Researcher: The surface this antibody Fv covers is a stretch of acidic loops with a hydrophobic patch beside it, on a polymerase beta nucleotidyltransferase domain-containing protein from the Microgenomates group.

The target is: MNINIDTKKLQDICETYDISYLGLFGSYAIGQEREDSDVDLLVDFNNTKSLLEKGRVLIELQNLFNREVDLVSRKNIKPSLKPFINNQLITLYGEK

The starting design is: VH: EVQLQQSGTVLARPGASVKMSCKASGYDFTKSYMHWVKQRPGQGLEWIGTIKPSNGQTSYNQKFKGKAKLTAVTSASTAYMEVSSLTNEDSAVYYCTRRYVTPRGIRTYWGQGTSVTVSS VL: DVLMTQTPLSLPVSLGDQASISCRSSQSVVRYNGKNYLEWYLQKPGQSPKLLIYKASNRLSGVPDRFSGSGSGTDFTLKISRVEAEDLGVYYCFQYLKGYTFGGGTKLEIK

A model of the two together, with the target as the first chain:
Amino acid sequence: MNINIDTKKLQDICETYDISYLGLFGSYAIGQEREDSDVDLLVDFNNTKSLLEKGRVLIELQNLFNREVDLVSRKNIKPSLKPFINNQLITLYGEK
Amino acid sequence: EVQLQQSGTVLARPGASVKMSCKASGYDFTKSYMHWVKQRPGQGLEWIGTIKPSNGQTSYNQKFKGKAKLTAVTSASTAYMEVSSLTNEDSAVYYCTRRYVTPRGIRTYWGQGTSVTVSS
Amino acid sequence: DVLMTQTPLSLPVSLGDQASISCRSSQSVVRYNGKNYLEWYLQKPGQSPKLLIYKASNRLSGVPDRFSGSGSGTDFTLKISRVEAEDLGVYYCFQYLKGYTFGGGTKLEIK
């Protein structure tokens, strides 16, 4: 994993917003990232979040990673992509 | 202020090589990749390749492998491109450009271009 | 390789007209959450290209709101609601999801 982040801040964000799982996938997870690549994150929440709350989470994560983040809810993944994503998923917080 | 200053116009003979430069200022040269782009007269833009200045790693458009060679000298904050075995098809303006991501999207900076003319 | 096809190649307009430029990619340039790795550039005569729109629809700071980008996946559109003289030049779409590819360009020019 070619990302260096403050794990305490990551934990604080996940606890504040009731995130049950946060995982890394995509180019950063498989070591094929470019400088202009976004960070791809898979998220599960303990409770349903409004669009405003999800927007706040996104902002916090982008500041943590110092770049754009693609934040994807597990339930929103196209079925054809699930095996691809699951095969490369790196856990950052919580349990799969 | 970020600036990319490219070397001047080149007149060259077929079969020769040309090496052009792109001097960066206003940022940490080692923290951003440098890209090179070709534009033939009256035609569009073609991506040539990318270099990571800190370690010299390169990635090329397959069309330009063996034609273009990218290097960088970090102590001089300068990227270079050498175009070899020149033909009329290599007559173009060549740009260096910097691309990087921020929390708020992509930022790009472009040099002014280096004009290369290959005359028979 | 991803091919980027722009239409029209030339777009003559009168000042104040609306202009619409199409860009089609041979492969999808959309990521998992709907973000498109698609940019629009303007190159004015004698100048380097300048980024106008990133991620298909986001204007950079300082880009007038008469510019709007739309589309997803393989089909993208740049609109200029009221063309001004400073808008003249060649517009390029650009993808960076799978390598780096520019479209062939659309020249916006006066009738």
């Amino acid at each position: 994993m070619n990302i260096n982040i403050d794990t305490k801040k990551l934990q604080d964000i996940c606890e504040t917003y009731d995130i049950s799982y946060l995982g890394l996938f995509g180019s950063y997870a498989i070591g094929q990232e470019r400088e202009d690549s976004d960070v791809d994150l898979l998220v599960d929440f303990n409770n349903t979040k409004s669009l405003l709350e999800k927007g706040r989470v996104l902002i916090e994560l982008q500041n943590l990673f110092n770049r754009e983040v693609d934040l994807v809810s597990r339930k929103n993944i196209k079925p054809s992509l699930k095996p691809f994503i699951n095969n490369q998923l790196i856990t950052l917080y919580g349990e799969k | 202020e970020v600036q990319l200053q490219q070397s001047g116009t080149v007149l060259a003979r077929p079969g020769a090589s040309v090496k052009m430069s792109c001097k960066a200022s206003g940022y940490d040269f080692t923290k951003s990749y440098m890209h090179w782009v070709k534009q033939r007269p009256g035609q569009g833009l073609e991506w040539i390749g990318t270099i990571k200045p800190s370690n010299g790693q390169t990635s090329y458009n397959q069309k330009f492998k063996g034609k273009a060679k990218l290097t960088a000298v970090t102590s001089a904050s300068t990227a270079y491109m050498e175009v070899s075995s020149l033909t009329n098809e290599d007559s173009a303006v060549y740009y260096c450009t910097r691309r990087y991501v921020t929390p708020r999207g992509i930022r790009t900076y472009w040099g002014q271009g280096t004009s290369v003319t290959v005359s028979s | 390789d991803v091919l980027m096809t722009q239409t029209p190649l030339s777009l003559p307009v009168s000042l104040g007209d609306q202009a619409s430029i199409s860009c089609r990619s041979s492969q999808s340039v959309v990521r998992y959450n709907g973000k498109n790795y698609l940019e629009w550039y303007l190159q004015k005569p004698g100048q380097s290209p300048k980024l106008l729109i990133y991620k298909a629809s986001n204007r950079l700071s300082g880009v007038p709101d008469r510019f709007s980008g739309s589309g997803s996946g393989t089909d993208f559109t740049l609109k200029i609601s009221r063309v001004e003289a400073e808008d003249l030049g060649v517009y390029y779409c650009f993808q960076y999801l799978k390598g780096y590819t520019f479209g062939g360009g659309t020249k916006l020019e006066i009738k």

Modeller: All structures and binding effects here are model predictions, not experimental findings. Numbering runs sequentially along each chain, and residues not marked heavy or light belong to the target. The heavy chain meets E35, D36 and the region from Q62 to E68. The light chain meets R34, the acids D36, D38, D40, E68 and D70, and the hydrophobic F25, L81 and F84.

Researcher: What happens with heavy S32A, R99Y and P103S together?

Modeller: The mutant is computed to be unfavorable. Heavy S32 hydrogen-bonds to E35, heavy R99 forms a salt bridge with D36, and heavy P103 rests against Q62 and N66. Losing a hydroxyl, a charge and a rigid ring leaves no reliable pose, and their effects can't be separated.

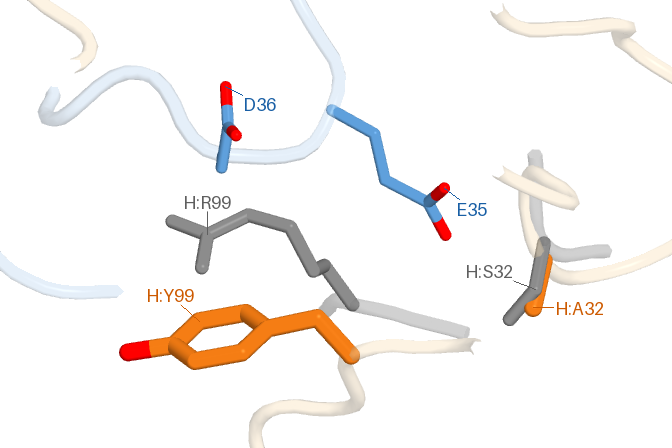
Heavy R99Y and S32A are overlaid on the earlier pose near E35 and D36, with old side chains gray, new ones orange and target residues blue. Here and below, any dashes link polar atoms that lie close in one sampled model; the text goes by what most predictions agree on, which may be fewer bonds.

Researcher: And heavy T102P alone?

Modeller: That is computed to be unfavorable. The threonine only grazes R67 and E68, yet with proline the model cannot place the antibody confidently. The contacts don't explain why.

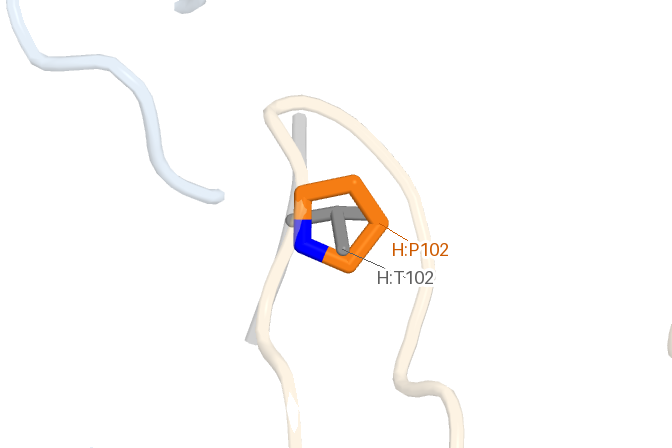
Heavy T102P is shown with no target residue close enough to draw.

Researcher: What about heavy V101T and T102P with light Y32L?

Modeller: This combination is computed to be favorable and becomes the working design. Heavy V101 lay against D36, R67 and E68; threonine keeps the branched shape and adds a hydroxyl, hydrogen-bonding to the E68 backbone. Main-chain bonds also form from heavy T101 to E35, and from heavy P102 and G105 to E68. Light L32 still contacts F25 and L81 but gives up F84, while the bonds from heavy S32 to E35 and light G99 to R34 disappear. Better backbone pairing may explain the gain, though no mutation can take sole credit, and the proline's effect seems to depend on its company.

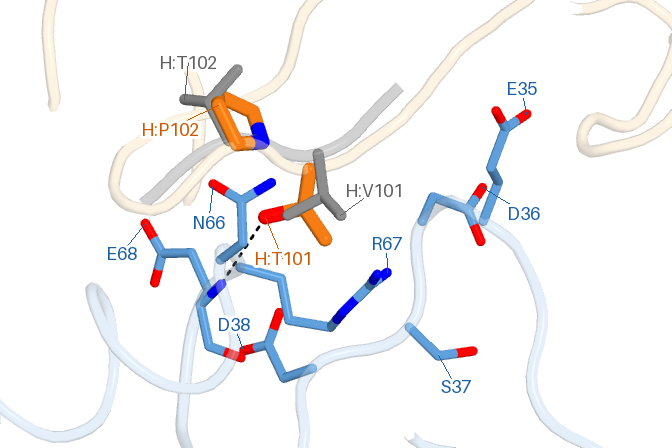
Heavy V101T and T102P are shown with E35, D36, R67 and E68.

Researcher: How do heavy S32I, heavy Y100F and light R31H fare?

Modeller: They are computed to be strongly unfavorable, and no dependable pose emerges. Heavy S32 now only brushes E35, while heavy Y100 lies against it. Light R31 pairs with D40 and D70, which a shorter, mostly neutral histidine would struggle to do, though any of the mutations could be responsible.

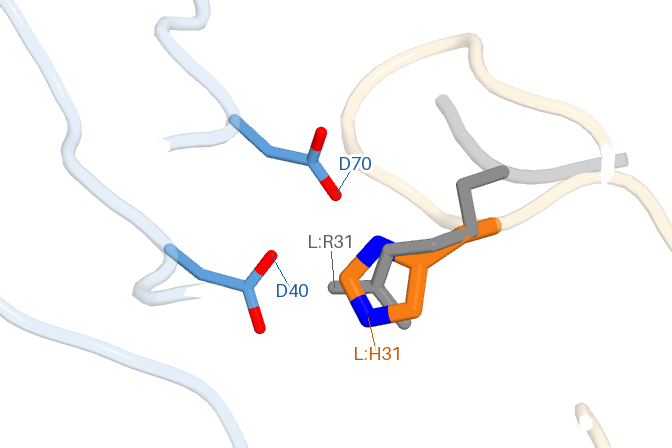
Light R31H is overlaid on the earlier pose beside D40 and D70.

Researcher: Suppose we take heavy Y100L, heavy P103R and light Y100R.

Modeller: The computed effect is very unfavorable. The mutant replaces the rings against E35 and against Q62 and N66, along with the light tyrosine that hydrogen-bonds to R34 and D36. Arginine there might repel R34, but with the placement uncertain, that is conjecture.

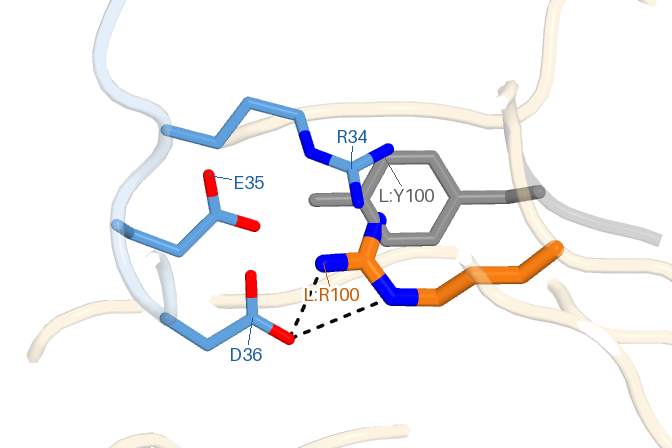
Light Y100R is shown with R34, E35 and D36.

Researcher: What of heavy G105K with light R31K and Y96R?

Modeller: This set is computed to be highly unfavorable. Heavy G105 bonds to E68 through its backbone, light R31 pairs with D40 and D70, and light Y96 contacts R34 and D36. No trustworthy pose remains, so extra positive charge is evidently not enough on this acidic surface.

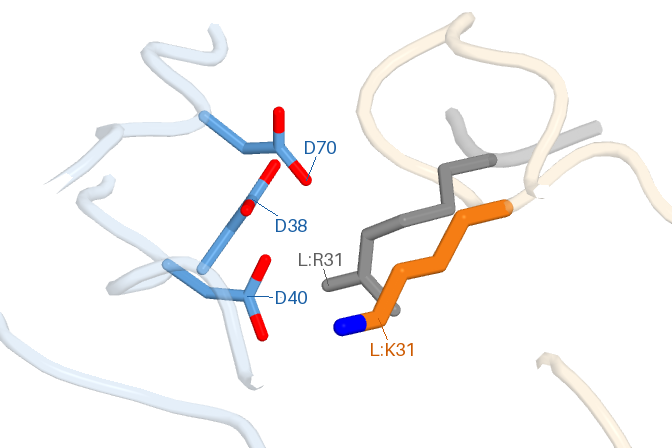
Light R31K is overlaid on the earlier pose near D38, D40 and D70.

Researcher: And heavy K31R, Y33R and Y100E?

Modeller: Those are computed to be strongly unfavorable. Heavy K31 hardly reaches E35, but heavy Y33 lies along R34 and E35, and heavy Y100 against E35. The mutations could put like charges next to both target residues, although the pose is too uncertain to confirm it.

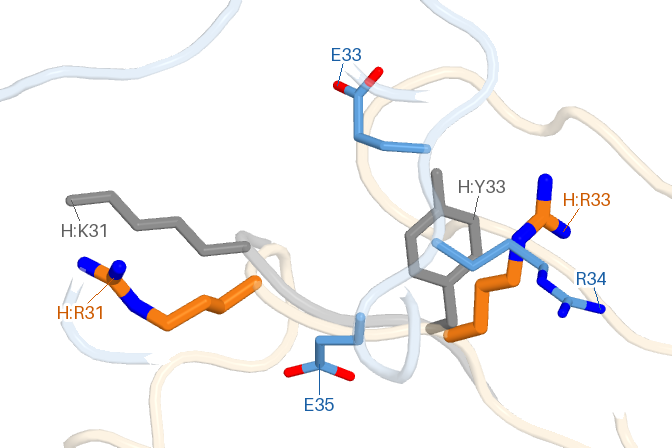
Heavy Y33R and K31R are overlaid on the earlier pose beside E33, R34 and E35.

Researcher: What does heavy R104G do?

Modeller: It is computed to be favorable, and the working design takes it on. The arginine merely skims Q62 and E68, whereas glycine hydrogen-bonds to E68 through its backbone. The main-chain pairing with E68 shifts from heavy P102 to heavy T101, heavy P103 gains contact with R67, and light L32 reaches I85. Glycine's flexibility probably lets the loop settle closer.

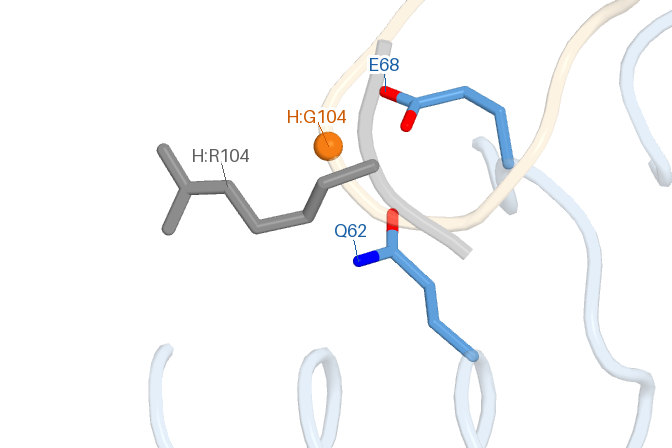
Heavy R104G is shown with Q62 and E68.

Researcher: How about heavy R99Q?

Modeller: That mutation alone is computed to be severely unfavorable. Glutamine is polar but uncharged, so it cannot keep the salt bridge to D36, and the model loses confidence in the pose. This suggests the charge pair anchors the interface.

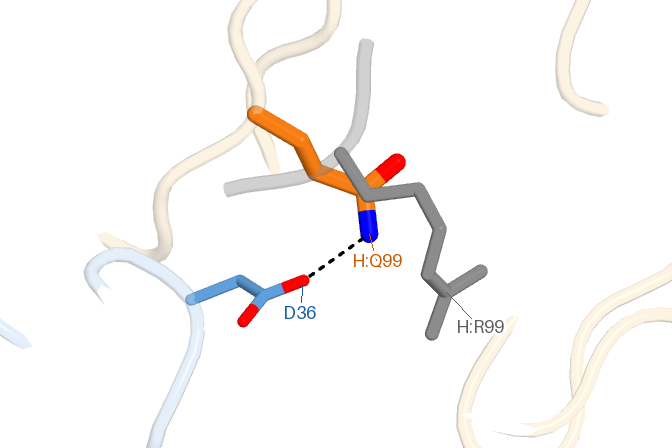
Heavy R99Q is shown with D36.

Researcher: And light K55T?

Modeller: It is computed to be strongly unfavorable. The lysine forms salt bridges with D38, E68 and D70, while threonine makes no lasting contact, and light N33 also slips off F25. This acid cluster appears to need a long, positive side chain.

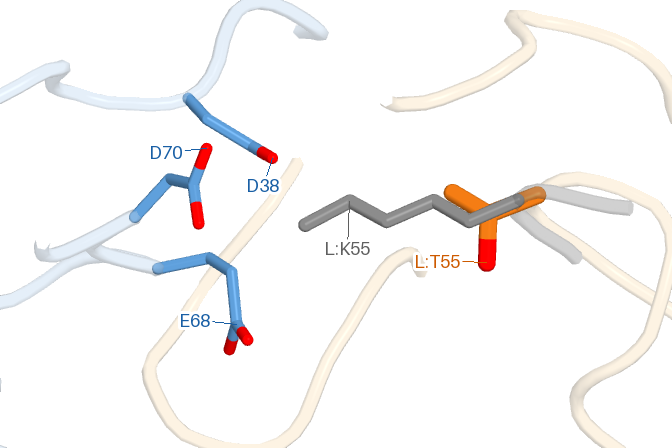
Light K55T is shown with D38, E68 and D70.

Researcher: What comes of light N33R?

Modeller: A strongly unfavorable effect is computed. Asparagine fits against F25 and hydrogen-bonds to D40 and D70. Arginine pairs with D70 and touches V72, but leaves F25 and D40, and light K55 loses E68. New bonds from heavy S32 and light K35 don't compensate. The site seems to suit a compact polar residue.

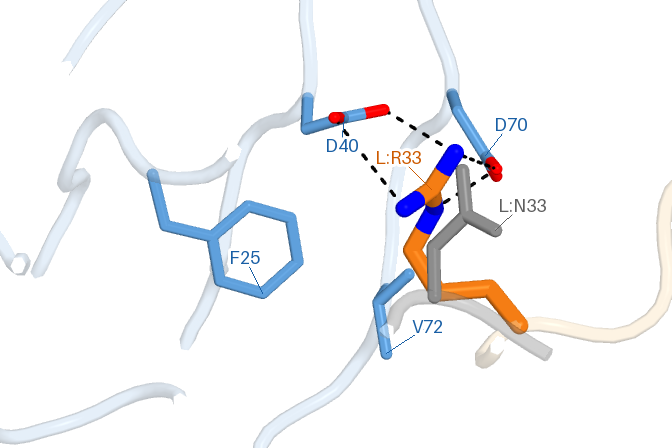
Light N33R is shown with F25, D40, D70 and V72.

Researcher: What about heavy Y100R?

Modeller: The mutant is computed to be unfavorable. Tyrosine rests on E35, whereas arginine scarcely meets it despite the opposite charge. Heavy T101 loses its main-chain bond to E35, light L32 loses I85, and light K55 loses E68. The ring may help hold the loop in position.

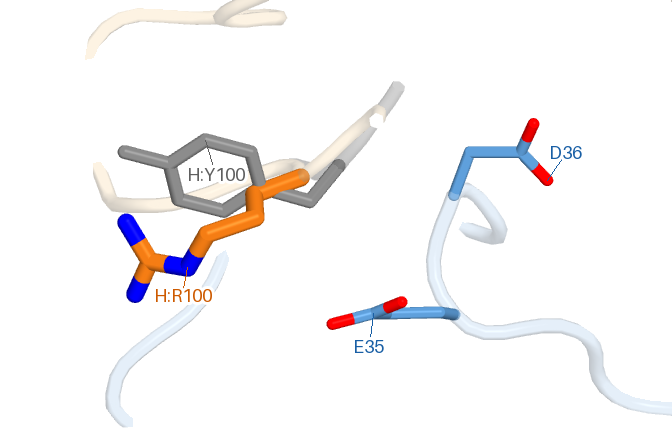
Heavy Y100R is shown with E35 and D36.

Researcher: And light Y37M?

Modeller: It is computed to be about neutral, so the working design stays as it is. Tyrosine's hydrogen bond to the D38 backbone goes, and methionine finds no stable contact, while heavy R99 lies closer against D36. That hydrogen bond looks dispensable.

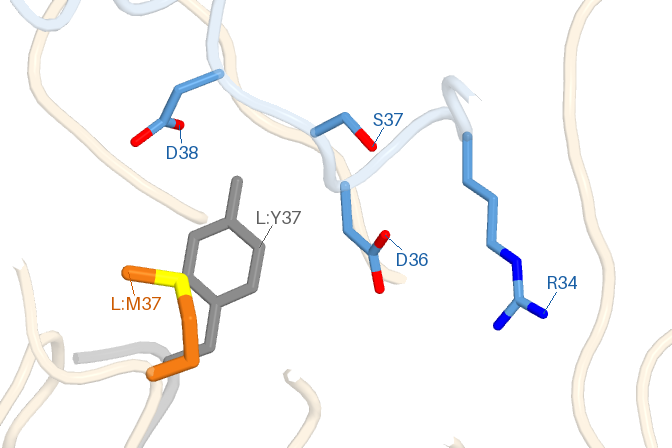
Light Y37M is shown with R34, D36, S37 and D38.

Researcher: How does heavy P102W do?

Modeller: It is computed to be very unfavorable. Proline sits only loosely by N66, R67 and E68, yet tryptophan yields no credible pose. Its bulk, or the loss of proline's constraint, may disturb the neighboring backbone bonds.

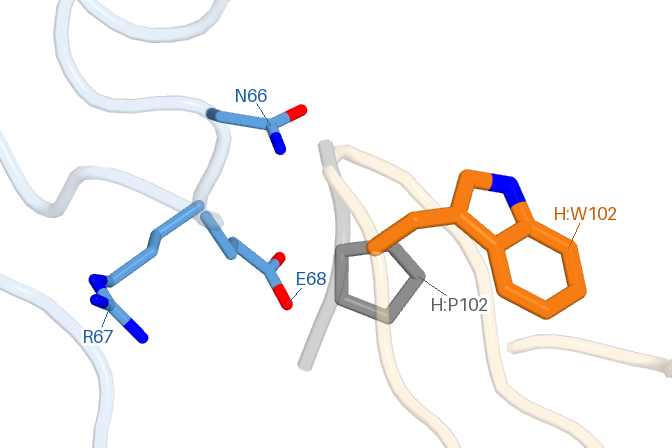
Heavy P102W is shown with N66, R67 and E68.

Researcher: Consider heavy Y33R, R98A and R99Y.

Modeller: Together they are computed to be highly unfavorable, with no settled placement. They remove the ring against E35 and the salt bridges from heavy R98 to E35 and heavy R99 to D36. Given heavy R99Q, the last loss might suffice, so the other mutations can't be judged.

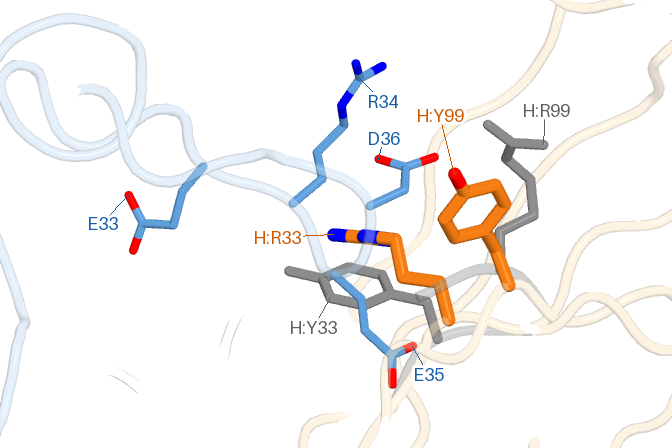
Heavy Y33R and R99Y are overlaid on the earlier pose near E33, R34, E35 and D36.

Researcher: What about heavy Y100H with light L32Y and Y100W?

Modeller: The computed result is unfavorable. Histidine keeps the contact with E35. The restored light Y32 covers F25 and F84, trades I85 for L81 and bonds to D40, while light R31 loses D40 and other packing on E35 and F25 loosens. Light W100 loses the tyrosine's hydrogen bonds to R34 and D36, a plausible cause but not an isolated one.

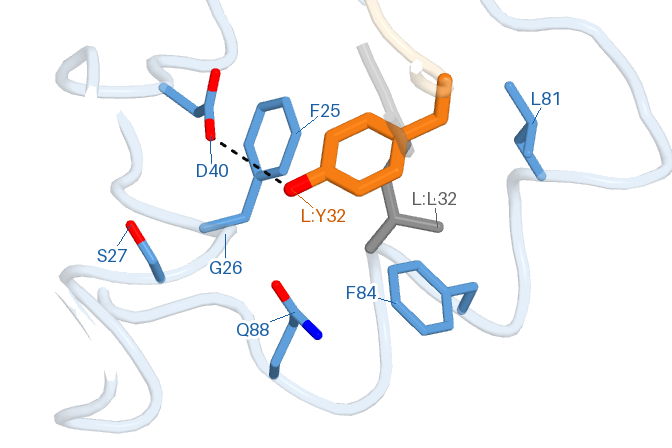
Light L32Y is shown with F25, D40, L81 and F84.

Researcher: And heavy Y100A?

Modeller: That is computed to be unfavorable. Alanine still touches E35, and heavy R98 and R99 gain packing on E35 and D36, but the main-chain bond from heavy T101 to E35 disappears. Arginine here costs the same bond, which supports the idea that tyrosine braces the loop.

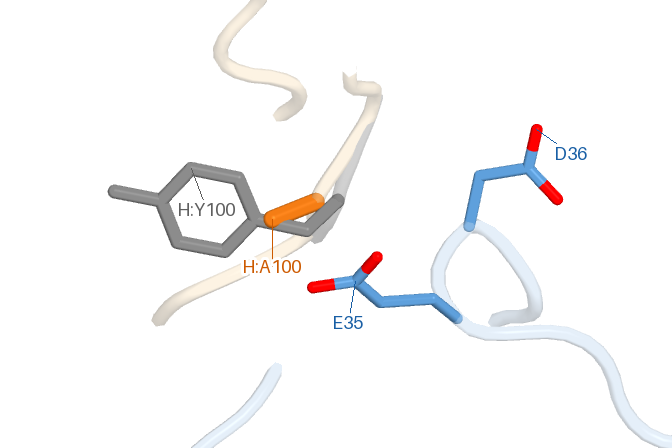
Heavy Y100A is shown with E35 and D36.

Researcher: What does light L97K do?

Modeller: It is computed to be favorable and joins the working design. Leucine barely reaches R34, and lysine has no persistent target contact. Light Y37 switches from the backbone of D38 to its side chain, while light R31 loses D40 and light K55 loses E68. These contacts don't explain the gain; long-range attraction to the acidic surface is one possibility.

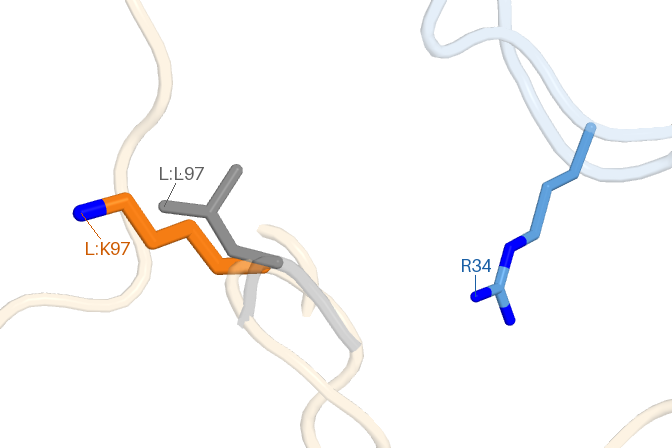
Light L97K is shown with R34.

Researcher: Which design comes out best overall?

Modeller: The one carrying heavy V101T, T102P and R104G with light Y32L and L97K. It is computed to be far more favorable than the start, with a confidently predicted interface.

Its sequence is: VH: EVQLQQSGTVLARPGASVKMSCKASGYDFTKSYMHWVKQRPGQGLEWIGTIKPSNGQTSYNQKFKGKAKLTAVTSASTAYMEVSSLTNEDSAVYYCTRRYTPPGGIRTYWGQGTSVTVSS VL: DVLMTQTPLSLPVSLGDQASISCRSSQSVVRLNGKNYLEWYLQKPGQSPKLLIYKASNRLSGVPDRFSGSGSGTDFTLKISRVEAEDLGVYYCFQYKKGYTFGGGTKLEIK

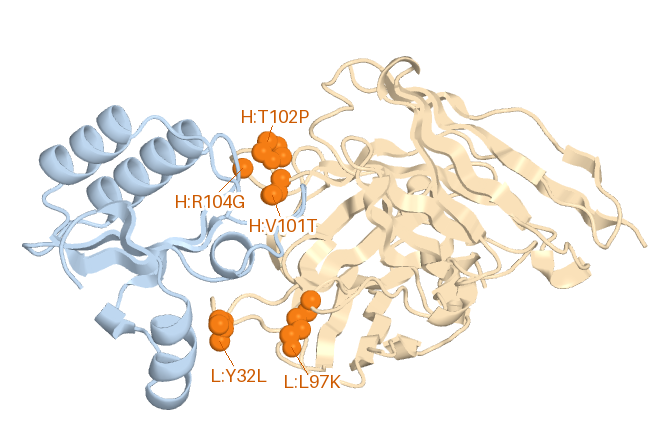
The final complex has the target in pale blue, the binder in pale orange and the side chains changed from the start as orange spheres.

Researcher: So what does this target want from a binder?

Modeller: The predictions favor well-placed positive charges: heavy R99 on D36 and light K55 on D38 and D70, accompanied by heavy R98 on E35 and light K35 on D70. They favor a heavy CDR3 whose backbone bonds to E35 and E68, with threonine at 101, proline at 102 in that setting, and glycines at 104 and 105. Tyrosines at heavy 33, heavy 100 and light 100 cover R34 to D36, a compact light N33 bonds to D40 and D70, and light L32 meets the hydrophobic F25, F84 and I85. Light 37 tolerates methionine, and light 97 prefers lysine to leucine.

The predictions argue against neutralizing heavy R99 or light K55, putting bulk at heavy 102, shrinking heavy Y100, or adding arginine at light 33 or heavy 100 simply because an acid is near.